# Reading a Nanobody Interface on a DUF7006 Protein

The target is a DUF7006 family protein from *Enterococcus casseliflavus*, and the sequence shown may be only one domain of it. The binder is a nanobody, a single antibody domain that usually reaches its target through three loops. The structures and the outcomes here are all computed; none of the binding has been measured.

Target sequence: MIEIVNNDVFDNAEAYFEYFDKKCVELGKYERNYKVVEEIKKICGEMLEAINAITPDTFFNSVSKILGYDARLQILIEMANEFPMLSSEQVIELSRKEYKSYSKELCGYFLKDVVPHSLYFSVN

Starting binder sequence: EVQLQASGGGLVQAGGSLRLSCAASRSKGIIWLMGWYRQAPGKQRELVASILRSGFAEYPDSVKGRFAISRDNAENTVYLQMNSLKPEDTAVYYCNTRLLGGQEFWGQGTQVTVSS

Residues are numbered sequentially along each chain, not by an antibody scheme.

The modelled site lies mostly on target helices. It mixes greasy residues (Ile75, Met79, Phe83, Leu94) with acidic ones (Glu78, Glu82, Glu98, Glu105), and Lys97, Ser101 and Tyr102 lie among them. In the starting model, the binder's first loop brings Ile30 and Trp32, the second Leu52, Arg53 and Ser54, and the third Arg98 and Leu100.

## The three loops at the helices

What does the mutation arginine 26 to glutamine do, near the start of the binder's first loop?

It is predicted to leave binding about unchanged, so the best design so far stays as it is. Neither Arg26 nor Gln26 holds a steady contact with the target, which probably explains why losing the charge matters so little.

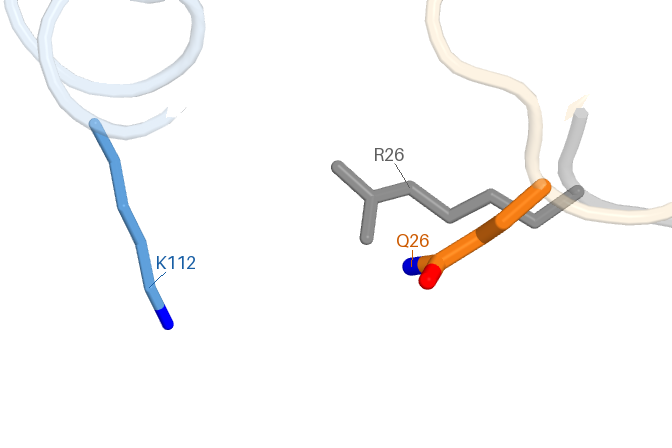
Arginine 26 to glutamine, with the old side chain in gray, the new one in orange and the target's Lys112 in blue. These views use one predicted model apiece and draw its polar contacts as dashes; the discussion ignores those that don't recur across predictions.

What if isoleucine 30 to valine in the first loop is joined by leucine 100 to proline and glycine 102 to serine in the third?

This variant is predicted to weaken binding severely, and it is set aside. Before the change, Ile30 touches the target's Tyr102, Glu105 and Leu106, Leu100 rests on Ile75, and the backbone of Gly102 hydrogen-bonds to Glu78. Afterwards the model finds no placement it can trust, so the contacts cannot say which mutation does the damage.

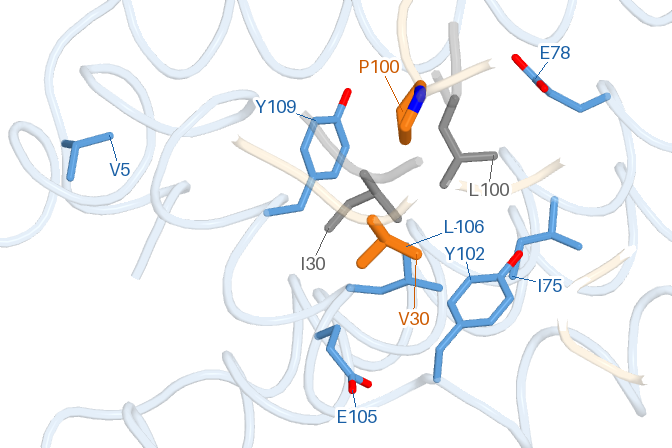
Isoleucine 30 to valine and leucine 100 to proline, near the target's Ile75, Tyr102, Glu105 and Leu106.

How does the starting design respond to serine 54 to valine in the second loop, with leucine 100 to phenylalanine and glycine 101 to glutamate in the third?

The trio is predicted to destabilize the complex, and the starting design remains the best. Ser54 had hydrogen-bonded to Glu98 through both side chain and backbone, Leu100 had touched Ile75, and Gly101 had offered Glu78 a backbone hydrogen bond. No reliable pose replaces these. One possible reason is that Glu101 brings a negative charge close to the target's own Glu78.

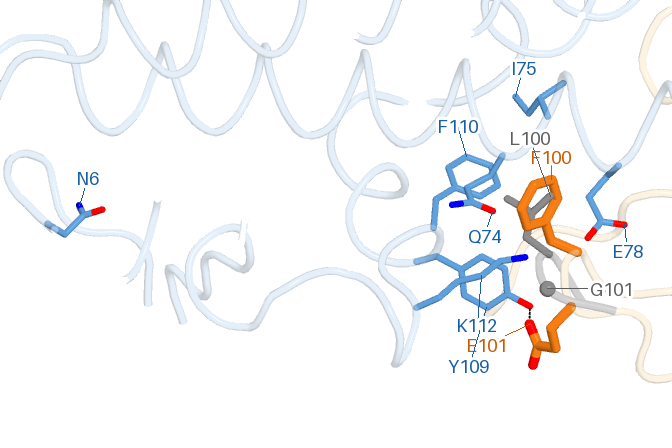
Leucine 100 to phenylalanine and glycine 101 to glutamate, near the target's Gln74, Ile75 and Glu78.

## The first and second loops across the helices

What follows from tryptophan 32 to phenylalanine in the first loop, together with phenylalanine 56 to tyrosine and glutamate 58 to lysine in the second?

Together they are predicted to strengthen binding, and all three are carried forward. Phe32 keeps Glu78 and Met79 but gives up Trp32's contacts with Glu82, Glu98 and Tyr102. Tyr56 stays on Phe83 and Leu94 and adds Leu86. Residue 58, which had only touched Phe83, now also forms a salt bridge with Glu82 and a hydrogen bond to its backbone. Swapping a negative charge for a positive one beside Glu82 likely helps, though the three changes are not separated here.

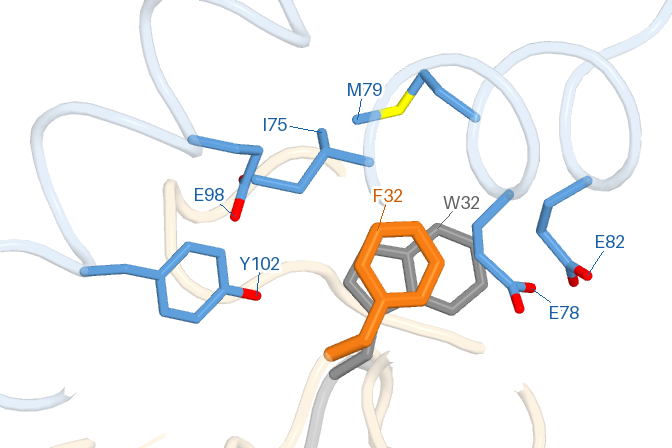
Tryptophan 32 to phenylalanine, near the target's Glu78, Met79, Glu82, Glu98 and Tyr102.

Does glycine 29 to arginine, in the first loop, add anything?

Binding is predicted to stay about the same, and the mutation is not kept. Gly29 had no steady contact, whereas Arg29 lies against the target's Asn7. Meanwhile the binder's Arg98 loses its salt bridge with Glu78, so a small gain and a small loss may cancel.

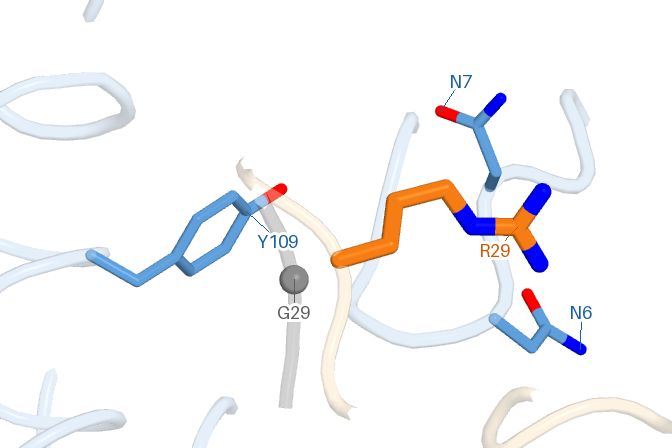
Glycine 29 to arginine, near the target's Asn6, Asn7 and Tyr109.

What happens when arginine 53 to lysine and tyrosine 56 to tryptophan, both in the second loop, are combined with glycine 101 to arginine in the third?

The variant is predicted to weaken binding, so it is dropped. Lys53 keeps the salt bridge with Glu105 but loses the side-chain hydrogen bond to the backbone of Ser101. Trp56 no longer reaches Leu86. Arg101 gains contact with Ile4 and Gln74 and a backbone hydrogen bond to Glu78, yet this does not rescue the design. Lysine has fewer hydrogen-bonding groups than arginine, which may be part of the cost.

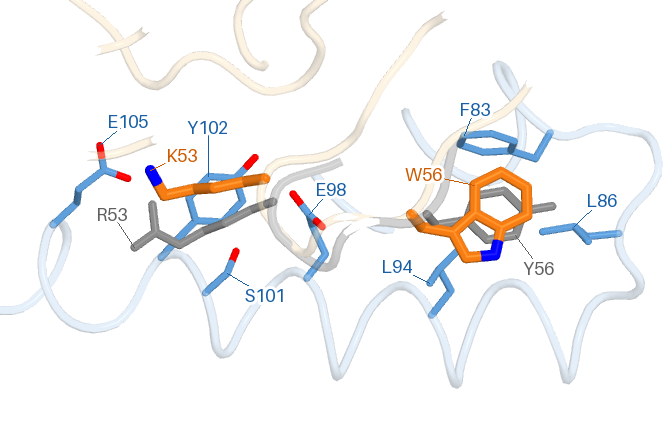
Arginine 53 to lysine and tyrosine 56 to tryptophan, near the target's Phe83, Leu86, Ser101 and Glu105.

Could phenylalanine 32 to methionine, serine 54 to arginine and leucine 100 to isoleucine, one in each loop, work together?

They are predicted to destabilize the complex, and the best design so far holds. Met32 keeps Glu78 and Met79 and adds Ile75, while Ile100 trades Ala71 for Tyr102. Arg54 loses the side-chain hydrogen bond to Glu98 and sits close to the target's Lys97. Repulsion between those two positive charges is a plausible contributor, but the other mutations may share the blame.

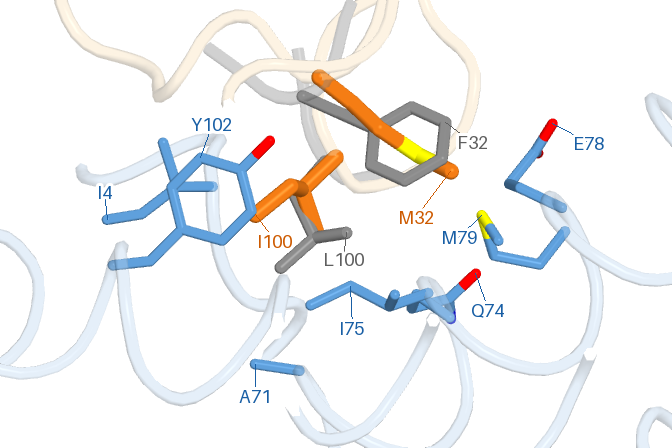
Leucine 100 to isoleucine and phenylalanine 32 to methionine, near the target's Ala71, Ile75, Glu78, Met79 and Tyr102.

What becomes of the complex with isoleucine 30 to phenylalanine in the first loop, plus leucine 52 to arginine and tyrosine 56 to histidine in the second?

Here the variant is predicted to weaken binding by a large margin, and it goes no further. Leu52 had rested on Met79, Phe83, Leu94 and Glu98, with Tyr56 beside it on Phe83, Leu86 and Leu94. The model offers no dependable pose afterwards. A charged arginine probably suits that greasy patch poorly, but the three mutations cannot be told apart.

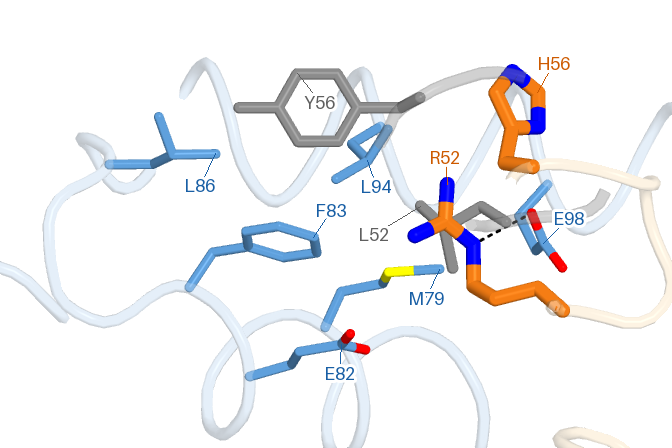
Leucine 52 to arginine and tyrosine 56 to histidine, near the target's Met79, Phe83, Leu86 and Leu94.

## The third loop and the outer edge

How do isoleucine 30 to valine, tyrosine 56 to arginine and arginine 98 to lysine, again one per loop, fare as a set?

Binding is predicted to be about unchanged, so nothing is carried forward. The binder shifts in its modelled pose. Val30 loses Leu106 but gains Tyr109 and a backbone hydrogen bond with Val5. Arg56 keeps only Leu94 of Tyr56's contacts, and Lys98 holds its salt bridge with Glu82 but not the one with Glu78. Gains and losses may simply offset.

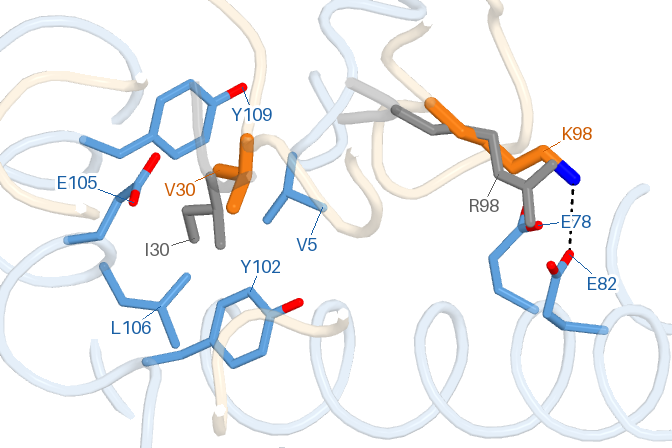
Isoleucine 30 to valine and arginine 98 to lysine, near the target's Val5, Glu78, Glu82 and Tyr102.

What if phenylalanine 32 returns to tryptophan in the first loop, while serine 50 goes to threonine and lysine 58 to serine around the second?

This combination is predicted to weaken binding, and the best design so far stands. Trp32 recovers contact with Glu82 and Glu98, and residue 50 has no steady contact with the target once mutated. Ser58, however, loses everything Lys58 had, including the salt bridge with Glu82. Losing that opposite charge is the likeliest cost, though it is not tested alone.

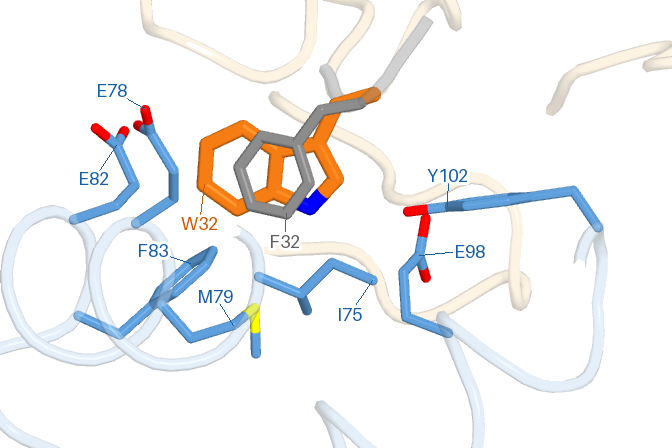
Phenylalanine 32 to tryptophan, near the target's Glu78, Met79, Glu82 and Glu98.

Does lysine 28 to threonine, at the outer edge of the first loop, matter by itself?

It is predicted to make no real difference to binding, and Lys28 stays for now. Lys28 only grazes the target's Tyr109, and Thr28 makes similarly faint contact with Tyr109 and Asp113. With so little touching in either case, a flat result is unsurprising.

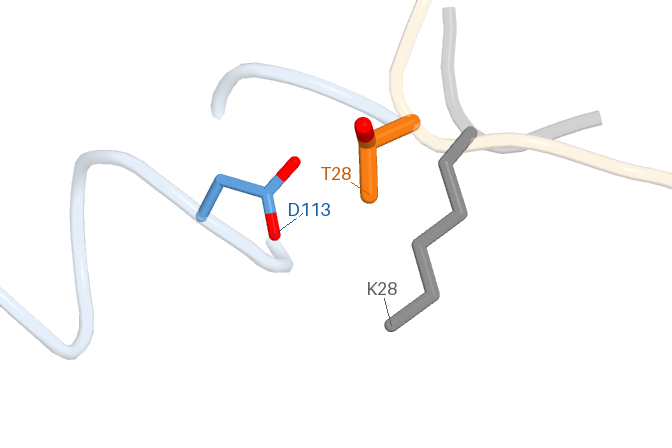
Lysine 28 to threonine, near the target's Asp113.

## Around Lys97, Glu98 and Asn7

What does serine 54 to phenylalanine do in the second loop?

The complex is predicted to be about as stable as before, and the mutation is not adopted. Phe54 gains contact with Leu94 and Glu98 and keeps Lys97 and the backbone hydrogen bond to Glu98. It cannot keep the side-chain hydrogen bond, and the binder's Leu52 loses Leu94. Added greasy contact may be paying for lost polar contact.

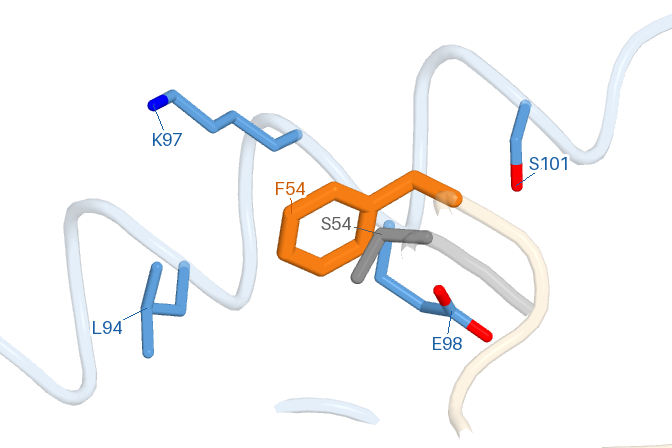
Serine 54 to phenylalanine, near the target's Leu94, Lys97, Glu98 and Ser101.

What about isoleucine 30 to tryptophan, serine 54 to threonine and glycine 102 to lysine, one in each loop?

As a group they are predicted to leave binding much as it was, so none is kept. Trp30 reaches Ile75 and holds Tyr102 but leaves Glu105 and Leu106. Thr54 keeps both hydrogen bonds to Glu98, while Lys102 loses the backbone one to Glu78. The contacts do not show whether one mutation is masking another.

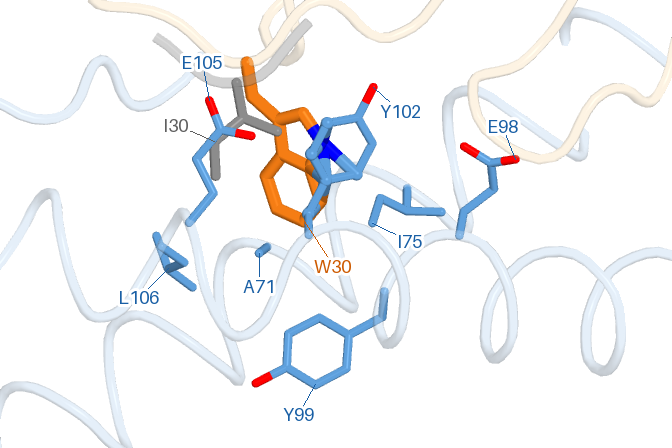
Isoleucine 30 to tryptophan, near the target's Ile75, Tyr102, Glu105 and Leu106.

And serine 54 to threonine alone?

On its own it is predicted to strengthen binding, and Thr54 joins the best design so far. It keeps Ser54's contact with Lys97 and both hydrogen bonds to Glu98, and now also rests against Glu98, although Leu52 loses Leu94. Threonine's extra methyl group probably adds contact without giving up the polar group.

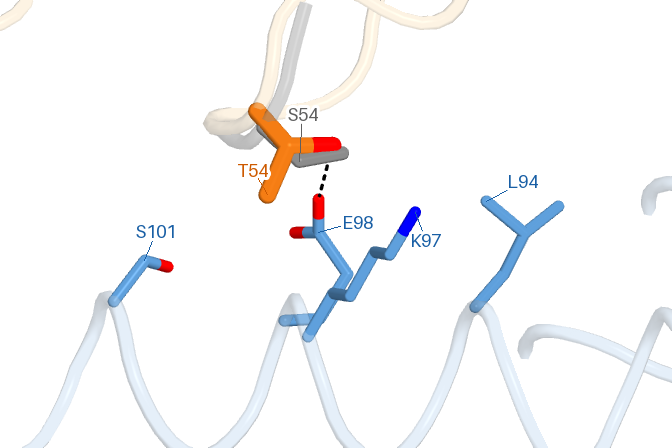
Serine 54 to threonine, near the target's Leu94, Lys97, Glu98 and Ser101.

With Thr54 in place, what do lysine 28 to threonine in the first loop, arginine 53 to glutamine in the second and arginine 98 to valine in the third do together?

They are predicted to stabilize the complex, and all three are carried forward. Thr28 now hydrogen-bonds to Asn7. Gln53 gives up the salt bridge with Glu105 but hydrogen-bonds to it and to Ser101, keeping the bond to Ser101's backbone. Val98 loses salt bridges with Glu78 and Glu82. Glutamine's polar side chain apparently serves well here without a charge, but the contacts do not show which mutation brings the gain.

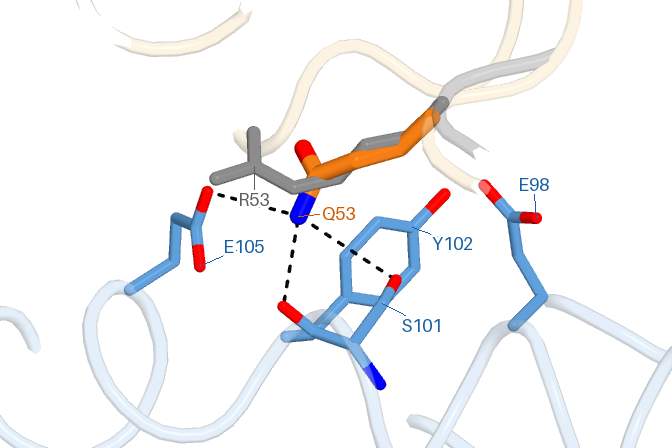
Arginine 53 to glutamine, near the target's Glu98, Ser101, Tyr102 and Glu105.

Is the new hydrogen bond at position 28 important, judging by threonine 28 to valine?

The change is predicted to leave binding about the same, so Thr28 stays. Val28 cannot make the side-chain hydrogen bond and only brushes Asn7, and the binder's Leu100 loses Tyr102. That bond therefore seems to contribute little.

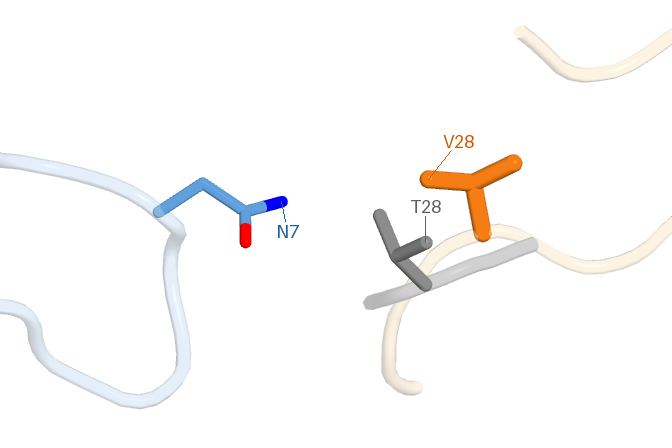
Threonine 28 to valine, near the target's Asn7.

The overall best is therefore the design with Thr28, Phe32, Gln53, Thr54, Tyr56, Lys58 and Val98, predicted to bind far more strongly than the starting one.

Final binder sequence: EVQLQASGGGLVQAGGSLRLSCAASRSTGIIFLMGWYRQAPGKQRELVASILQTGYAKYPDSVKGRFAISRDNAENTVYLQMNSLKPEDTAVYYCNTVLLGGQEFWGQGTQVTVSS

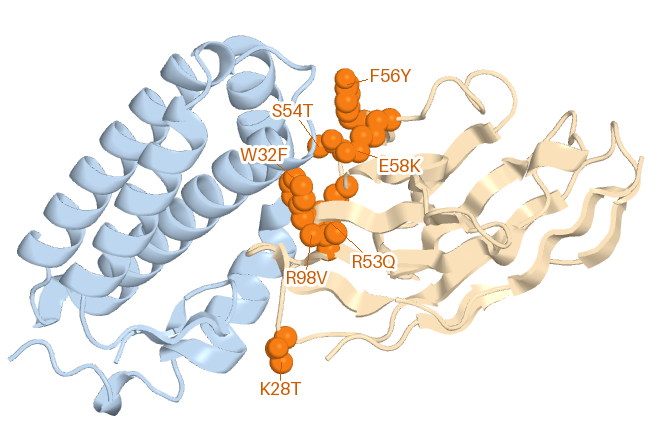
The whole final complex, target in pale blue and binder in pale orange, with side chains that differ from the start as orange spheres.

## What this target wants from a binder

The predictions favor a greasy center with polar partners around it. Leu52 covers Met79, Phe83 and Leu94, and the one variant that puts a charge there fares very badly, though in company. Aromatic residues serve at 32 and 56: phenylalanine and tyrosine sit in the best design, while the alternatives bring no gain in their combinations. Leu100 is also worth keeping, since proline, phenylalanine and isoleucine all appear in weaker variants, never alone.

Around that center, the acidic residues reward polar or positive partners. Position 58 appears to want lysine for Glu82, and position 53 a side chain that can hydrogen-bond near Ser101 and Glu105, with glutamine the current choice. Position 54 gives the cleanest lesson: threonine alone improves on serine, phenylalanine merely matches it, and arginine, near Lys97, appears only in a weaker variant. Not every salt bridge is essential, because Val98 sits in the best design without one.

Glycine is the cautious choice at 101, where glutamate and arginine both come with losses, and at 102, where no substitution brings a gain. Positions 26, 28 and 29 look tolerant, so effort is better spent elsewhere.